# Antibody Fv designs against a MoaD/ThiS family protein

The target is a MoaD/ThiS family protein from a Peptococcaceae bacterium.

Target sequence: MKIQVYFVCQEVVGDMKDGIYEVAEGSTIRDLFSVCEKENNIFIKDEYRRWLVFLADGKQAQWDTVLHKVNTVHIIRAAVGG

Starting heavy (HC) and light (LC) variable domains, each numbered sequentially: VH: QVQLVQSGAEVKKPGASVKVSCRASGYTFTRHFLHWVRQAPGQGLEWMGWSFPGSGSTNYTQKFQGRVTLTTDTSINTAYMELSRLRPDDTAVYYCARLIYSLFGKIEDDPWGQGTLVTVSS VL: QSVLTQPPSASGSPGQSVTISCTGTSNDDGYYDSVSWYQHHPGKAPKLMIYEVSKRLSGVPDRFSGSKSGNTASLTVSGLQAEDEADYYCNSTENGVNWVFGGGTKLTVL

Co-folded model of the target and the binder:
């Protein structure tokens, strides 16, 4: 499946590129993010992953959310406390 | 300088709707979540939901699901909260608030709108 | 849904210290070590005082301090002054973006 990804989290992910990423059917957000890391050659430490929020076709998703008929994912910097 | 400027006070009858605006300036509107919070007289702060202008996405608490609609107009950096089927107990001050994050630094601002009093009475 | 529990009131005399507790029952599957404290004077917007448990916002006096132990965060106001009389709310996020507020604590300066 092909997914348009937008990064709104440059403080966490640096120069990862917006674009279309391809993942297998039944992939999770975690699987999609791993593809993003590999294609950009940028790997995020586990301690910083908690700073990310995911919107899958506008609906909040979690790391283990299975991507079913999803076209767009926004990856956004999380709030601190507030 | 980050600012959130809300529309003026409203007086409504039960069953009506209200639409409160929140105009943002001093930051990139599409890159930050915007929250809506209310406080009824004698009550605590009550979170209603968020919008993310960059995607048009929203999330509402269960209490407000079906009555609240959060929208944004990115051409004028303005967010809107519409609450329908108003009841007298919806009388409150309504705030918009932006999250500010510094992963590696100190937070300098915590912008809240000035608040909008909505009064619902016969 | 997560719940943050605060005492409904607290009080102290000028110059004393007061501690306000905030105890969570939230599930811990995201950013869970982030608690904020808001000061709210009636008629004004809430003001962020403390973020990330213990970090003060710029311009907040160092007599306001935050800490956390287990499921309980604490706001301590030392050298209590009349202007500290306000409502204080703890706040945390659920799933990195959804807000949860405590019920609020009315701080009275005697």
């Amino acid at each position: 499946m092909k997914i348009q990804v937008y990064f709104v989290c440059q403080e966490v992910v640096g120069d990862m590129k917006d674009g279309i990423y391809e993942v297998a059917e039944g992939s999770t957000i975690r699987d999609l993010f791993s593809v993003c890391e590999k294609e950009n050659n940028i790997f995020i430490k586990d301690e910083y992953r908690r700073w990310l929020v995911f919107l899958a076709d506008g609906k909040q998703a979690q790391w283990d959310t299975v991507l079913h008929k999803v076209n767009t994912v926004h990856i956004i910097r999380a709030a601190v406390g507030g | 300088q980050v600012q959130l400027v809300q529309s003026g006070a409203e007086v409504k009858k039960p069953g009506a709707s209200v639409k409160v605006s929140c105009r943002a300036s001093g930051y990139t509107f599409t890159r930050h979540f915007l929250h809506w919070v209310r406080q009824a007289p004698g009550q605590g702060l009550e979170w209603m939901g968020w919008s993310f202008p960059g995607s048009g996405s929203t999330n509402y608490t269960q209490k407000f699901q079906g009555r609240v609609t959060l929208t944004t107009d990115t051409s004028i950096n303005t967010a809107y909260m519409e609450l329908s089927r108003l009841r007298p107990d919806d009388t409150a001050v309504y705030y918009c608030a932006r999250l500010i994050y510094s992963l590696f630094g100190k937070i300098e601002d915590d912008p809240w709108g000035q608040g909008t009093l909505v009064t619902v009475s016969s | 849904q997560s719940v943050l529990t605060q005492p409904p009131s607290a009080s102290g005399s000028p110059g004393q210290s007061v501690t306000i507790s905030c105890t969570g029952t939230s599930n811990d599957d995201g950013y869970y070590d982030s608690v904020s404290w808001y000061q709210h004077h009636p008629g004004k917007a809430p003001k962020l005082m403390i973020y990330e448990v213990s970090k003060r916002l710029s311009g907040v006096p160092d007599r306001f301090s935050g800490s956390k132990s287990g499921n309980t965060a604490s706001l301590t106001v030392s050298g209590l002054q009349a202007e500290d009389e306000a409502d204080y709310y703890c706040n945390s996020t659920e799933n990195g973006v959804n807000w949860v507020f405590g019920g609020g604590t009315k701080l009275t300066v005697l």

All structures and binding effects are computed predictions, with no experimental measurement behind them.

## HC S57K and LC S92P

This pair is expected to reduce affinity sharply relative to the starting design. HC Ser57, in CDR-H2, hydrogen-bonds to the backbone of target Gly58, while LC Ser92 has no lasting contact. The variant cannot be placed reliably. Lysine may crowd the target loop, or proline may distort CDR-L3.

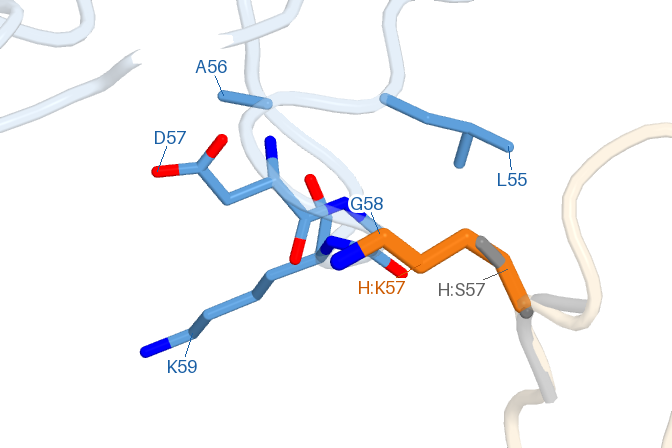
HC S57K overlaid on the earlier pose near target Gly58, with the old side chain gray, the new one orange and target residues blue. Only one of the repeated predictions is pictured each time, with dashes for its possible hydrogen bonds; a bond that most other predictions lack is treated as absent in the text.

## HC F33Y, L99I and Y101Q

Together these mutations are expected to hurt greatly. HC Phe33 originally rests on target Ile76, HC Leu99 on target Ala79, and HC Tyr101 along target Arg77 to Ala79. No dependable pose emerges, so the loss cannot be traced to one position.

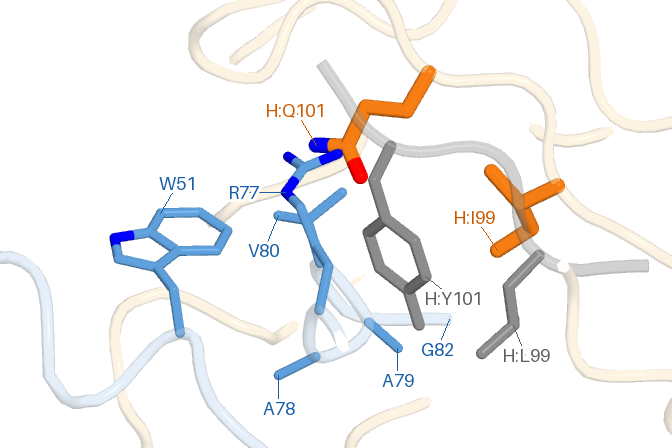
HC Y101Q and L99I overlaid on the earlier pose near target Arg77 to Val80.

## HC L103P and F104P

Two prolines in CDR-H3 are expected to enhance affinity, and this design becomes the running best. HC Leu103 lies against target Trp51 and HC Phe104 against target Tyr48, whereas Pro103 only grazes Trp51 and Pro104 brushes target Glu11 and Arg77. These lighter contacts do not explain the gain, which may come from a stiffer loop.

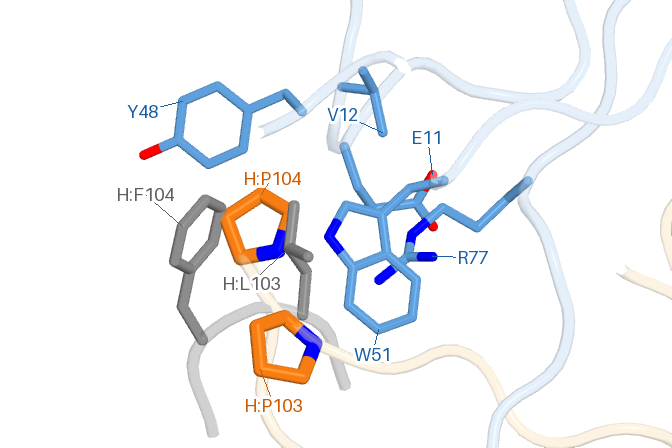
HC L103P and F104P with target Glu11, Tyr48, Trp51 and Arg77.

## HC S57I with LC G30I and S36Q

A large drop in affinity is expected here. HC Ile57 gives up the hydrogen bond to target Gly58 and meets target His74. LC Gln36 loses serine's bond to the backbone of target Gly81, and LC position 30 stays unengaged. The pose shifts, pulling HC Phe52 off target Leu55 and Ile76, perhaps because larger side chains fit poorly where the serines approach the target backbone.

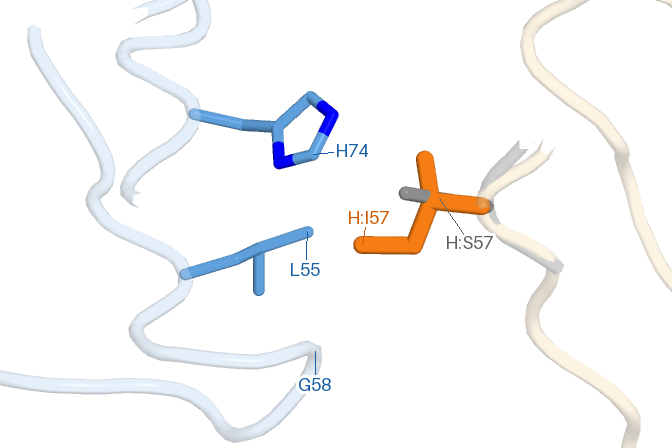
HC S57I near target Leu55, Gly58 and His74, with the old binder overlaid on the new pose.

## HC Y101D and LC S36T

These mutations are expected to hurt badly. They replace HC Tyr101, which lies against target Arg77, and LC Ser36, which bonds to target Gly81. Aspartate could in principle pair with arginine, but no credible complex is found. It may be too short, or threonine's methyl group may crowd the target's tail.

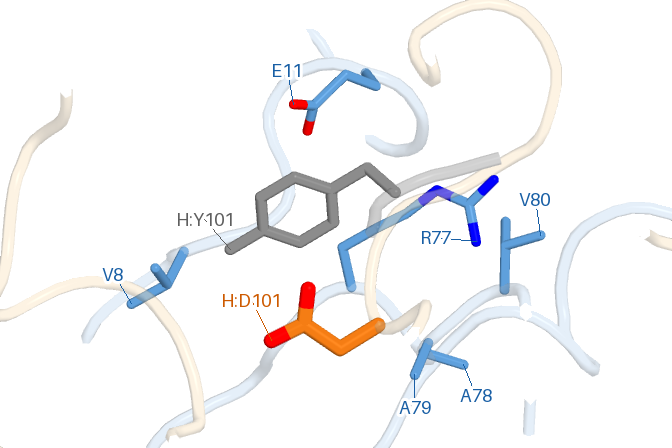
HC Y101D overlaid on the earlier pose near target Arg77 to Val80.

## HC S57G and Y101E

Affinity is expected to be greatly enhanced, making this the running best. HC Glu101 turns tyrosine's packing against target Arg77 into a salt bridge, touches target Ala79 and hydrogen-bonds to the backbone of target Val80. Glutamate's charge, with a longer reach than aspartate's, plausibly suits this site. HC Gly57 loses the bond to target Gly58 but may ease the fit, and the two contributions cannot be separated.

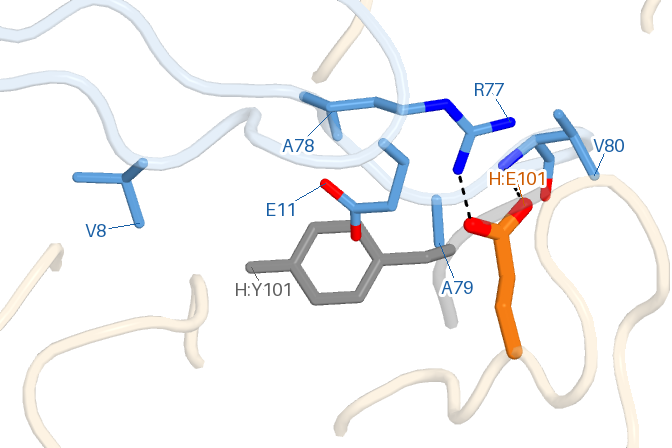
HC Y101E with target Arg77, Ala79 and Val80.

## LC Y51F and N98S

Against the new running best, this pair is expected to reduce affinity severely. LC Tyr51, a framework residue, contacts target Val80, and LC Asn98 in CDR-L3 hydrogen-bonds to target Gln60. Serine may be too short to keep that bond, but the variant's placement is too uncertain to tell.

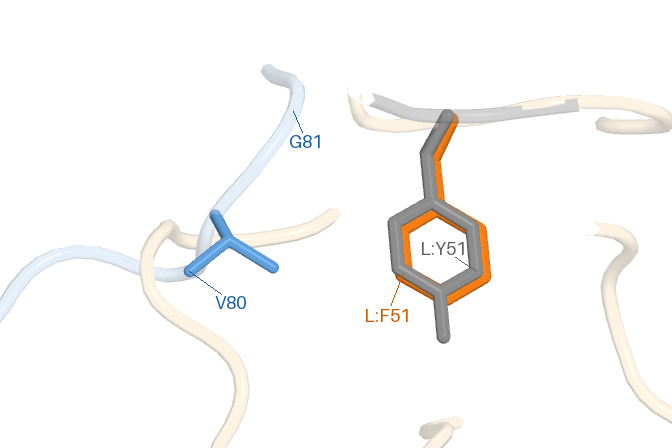
LC Y51F overlaid on the earlier pose beside target Val80 and Gly81.

## HC F52I and G105Y

This design is expected to hurt binding considerably and yields no trustworthy pose. The ring of HC Phe52 spans target Val8, Leu55 and Ile76, a hydrophobic patch that isoleucine may cover less well. HC Gly105 just skims target Arg77 and Val80, where tyrosine might lack room.

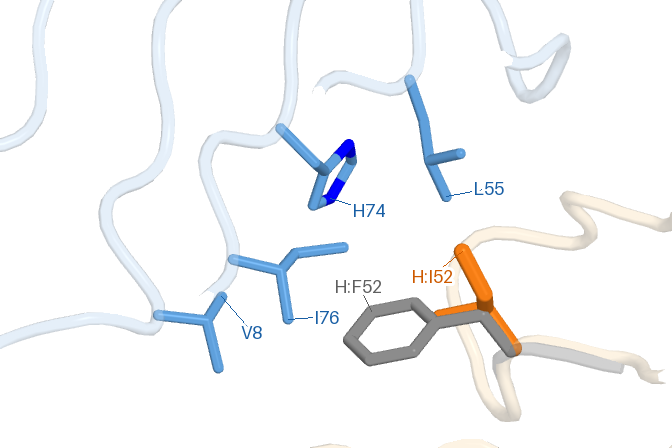
HC F52I overlaid on the earlier pose against target Val8, Leu55, His74 and Ile76.

## HC R31K with LC D29V and T93V

The three mutations are expected to reduce affinity steeply. HC Arg31, in CDR-H1, leans on target Val8 and hydrogen-bonds to target Gln10. LC Asp29 has no stable contact, and LC Thr93 lightly touches target Gly81 and Gly82. Lysine keeps the charge without arginine's bonding geometry, though the lack of a reliable pose leaves the cause open.

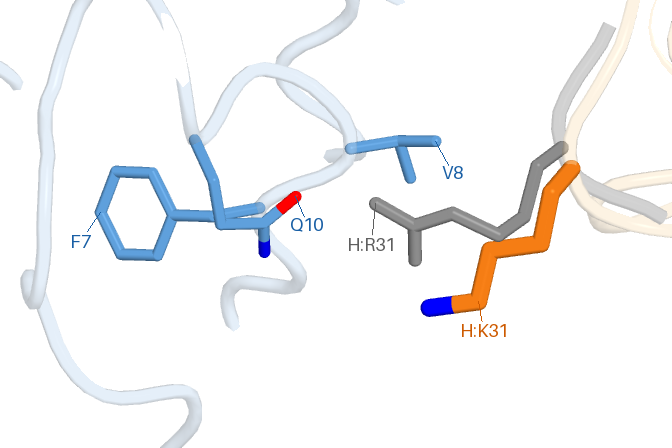
HC R31K near target Phe7, Val8 and Gln10.

## HC E101M and LC Y51F

This combination is expected to hurt. HC Met101 settles against target Ile76, giving up the salt bridge to target Arg77 and the hydrogen bond to target Val80. LC Phe51 retains only a faint contact with Val80. Losing the charge pair is a likely cause, although the missing tyrosine hydroxyl may also matter.

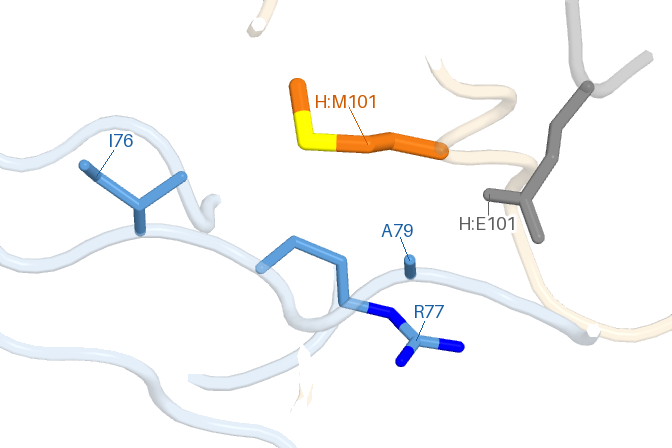
HC E101M near target Ile76, Arg77 and Ala79, with the old binder overlaid on the new pose.

## HC R31L and G57Y

Affinity is expected to be much reduced, and the complex cannot be modelled with confidence. HC Leu31 cannot reproduce arginine's hydrogen bond to target Gln10. HC Tyr57 puts a ring where glycine just grazes target Gly58, echoing the earlier losses with bulky residues there.

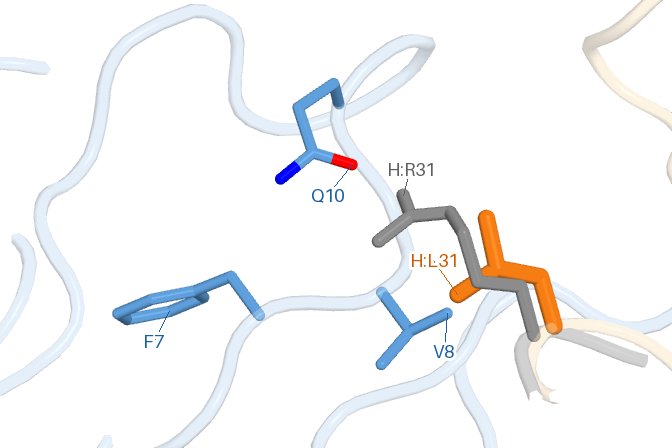
HC R31L overlaid on the earlier pose near target Phe7, Val8 and Gln10.

## HC L99P and I100L with LC T93V

These mutations are expected to help, and the design becomes the running best. HC Pro99 keeps leucine's contact with target Ala79 but not with target Gly82. HC Leu100, unlike isoleucine, lies against target Val80 and pairs with its backbone. LC Val93 fits against target Ala79, Gly81 and Gly82, where threonine made only glancing contact, and HC Ser102 gains a hydrogen bond to target Trp51.

A closer fit around the target's largely nonpolar tail probably explains the gain. T93V also appeared in an earlier losing design, so a combined outcome need not reflect each mutation in it.

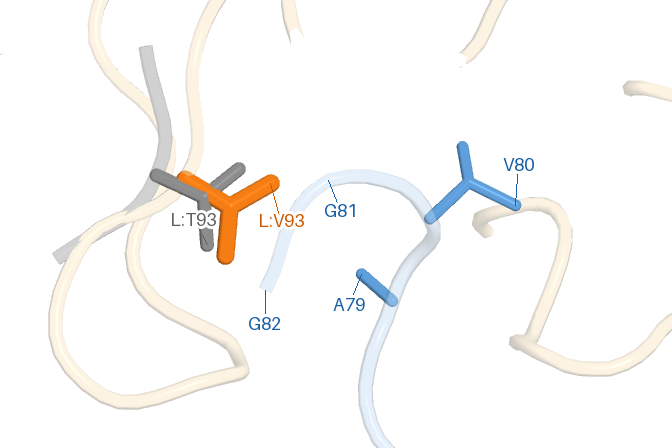
LC T93V against target Ala79 to Gly82.

## HC L100F and LC V97L

Enlarging these two residues is expected to reduce affinity substantially. HC Phe100 keeps its hold on target Val80 and adds a backbone bond to target Gly81, while LC Leu97 keeps target Val53 and reaches target Gln60. However, HC Ser102 loses its bonds to target Trp51 and Ala78, and HC Pro103 leaves Trp51. The added bulk may displace CDR-H3, though the contacts only partly explain so large a loss.

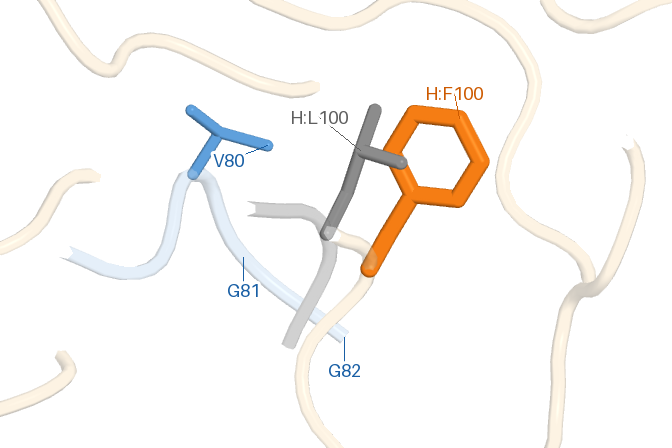
HC L100F beside target Val80, Gly81 and Gly82.

## HC P104V with LC S34R and Y51K

This set is expected to hurt markedly. HC Val104, like proline, hardly meets target Arg77. LC Arg34 trades serine's contact with target Gly81 for a bond to the backbone of target Arg50, and LC Lys51 nearly loses tyrosine's contact with target Val80. HC Ser102 and Pro103 lose their bonds to target Trp51 and Arg77, respectively. A looser loop and a poorer seat for the tail may both contribute.

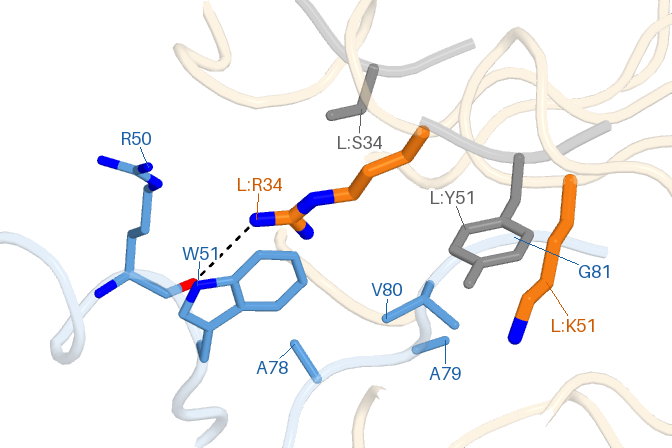
LC S34R and Y51K near target Arg50, Val80 and Gly81.

## HC S55L and G105L

Reduced affinity is expected from the two leucines. HC Leu55 touches target His74 as serine does, and HC Leu105 presses against target Glu11, which glycine only brushes. HC Phe33 and Phe52 both lose target Leu55, and HC Ser102 loses its bond to target Trp51, suggesting that bulk at the edges disturbs the central fit.

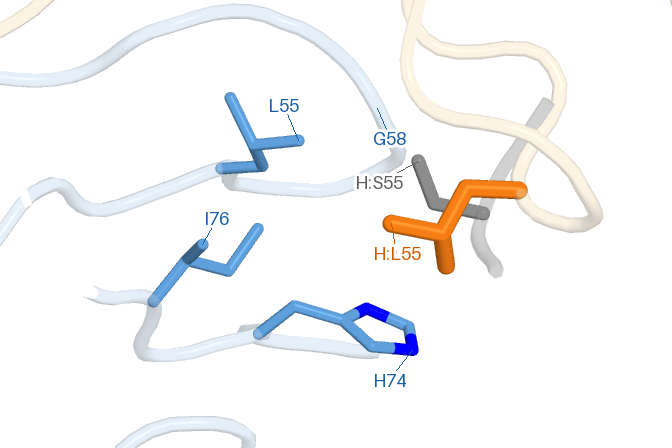
HC S55L near target Leu55, His74 and Ile76.

## HC R31V, P103G and G105R

Binding is expected to be hurt by this trio. HC Val31 keeps target Val8 but forfeits the bond to target Gln10. HC Gly103 loses proline's packing against target Glu11 and Trp51, along with its backbone bond to target Arg77. HC Arg105 brings a positive charge close to Arg77, where it is probably repelled.

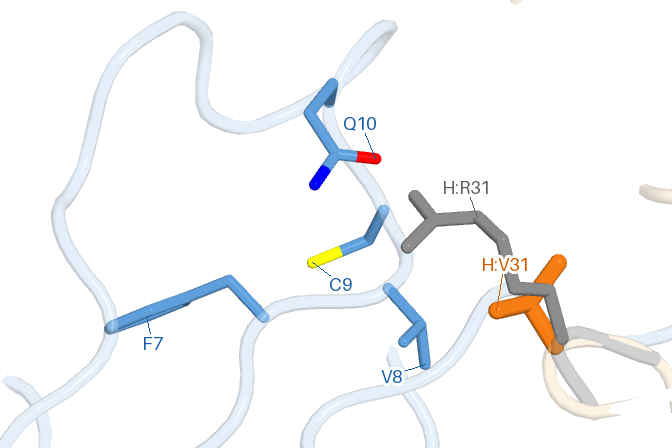
HC R31V near target Val8 and Gln10.

## HC F33L and E101Q

These mutations are expected to reduce affinity greatly. HC Phe33 covers target Val53, Leu55 and Ile76, but leucine reaches only Ile76. HC Gln101 hydrogen-bonds to the side chain and backbone of target Arg77 yet cannot form the salt bridge. Less hydrophobic coverage and the missing charge are both plausible causes.

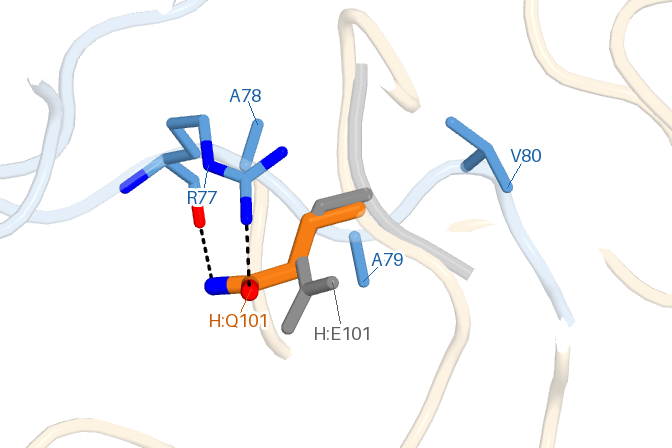
HC E101Q with target Arg77 to Val80.

## The overall best design

The best design carries HC S57G, L99P, I100L, Y101E, L103P and F104P, with LC T93V. Its modelled interface is confident, and its affinity is expected to be greatly enhanced over the start.

Final sequences: VH: QVQLVQSGAEVKKPGASVKVSCRASGYTFTRHFLHWVRQAPGQGLEWMGWSFPGSGGTNYTQKFQGRVTLTTDTSINTAYMELSRLRPDDTAVYYCARPLESPPGKIEDDPWGQGTLVTVSS VL: QSVLTQPPSASGSPGQSVTISCTGTSNDDGYYDSVSWYQHHPGKAPKLMIYEVSKRLSGVPDRFSGSKSGNTASLTVSGLQAEDEADYYCNSVENGVNWVFGGGTKLTVL

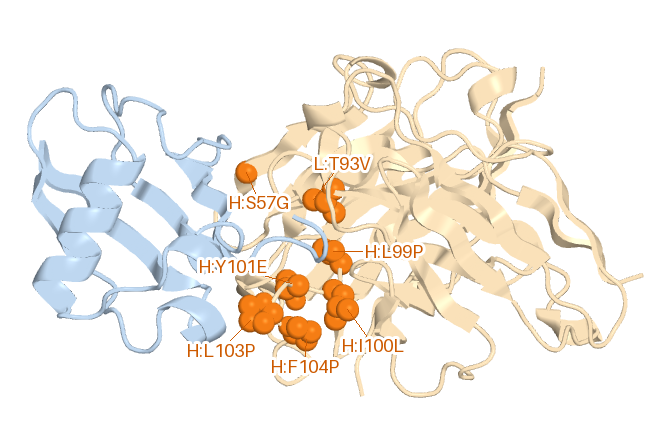
The final complex, with the target pale blue, the binder pale orange and side chains that differ from the start as orange spheres.

## What the target wants from a binder

The predictions favor aromatic rings at HC 33, 50 and 52 over the strand surface formed by target Val8, Val53, Leu55 and Ile76. They also favor glutamate at HC 101 opposite target Arg77, and arginine at HC 31 bonding to target Gln10.

The target's tail, Ala78 to Gly82, appears to suit backbone hydrogen bonds and modest nonpolar side chains. HC Pro99 and Leu100 and LC Val93 line it, with LC Tyr51 against Val80. HC Ser102 and Pro103 engage target Trp51, with Pro104 possibly steadying the loop.

The predictions disfavor bulky residues at HC 55, 57 and 105, enlargement of the residues around the tail, positive charge near target Arg77, and loss of the salt bridge or central rings. Because every design combines mutations, each single-position preference remains an inference.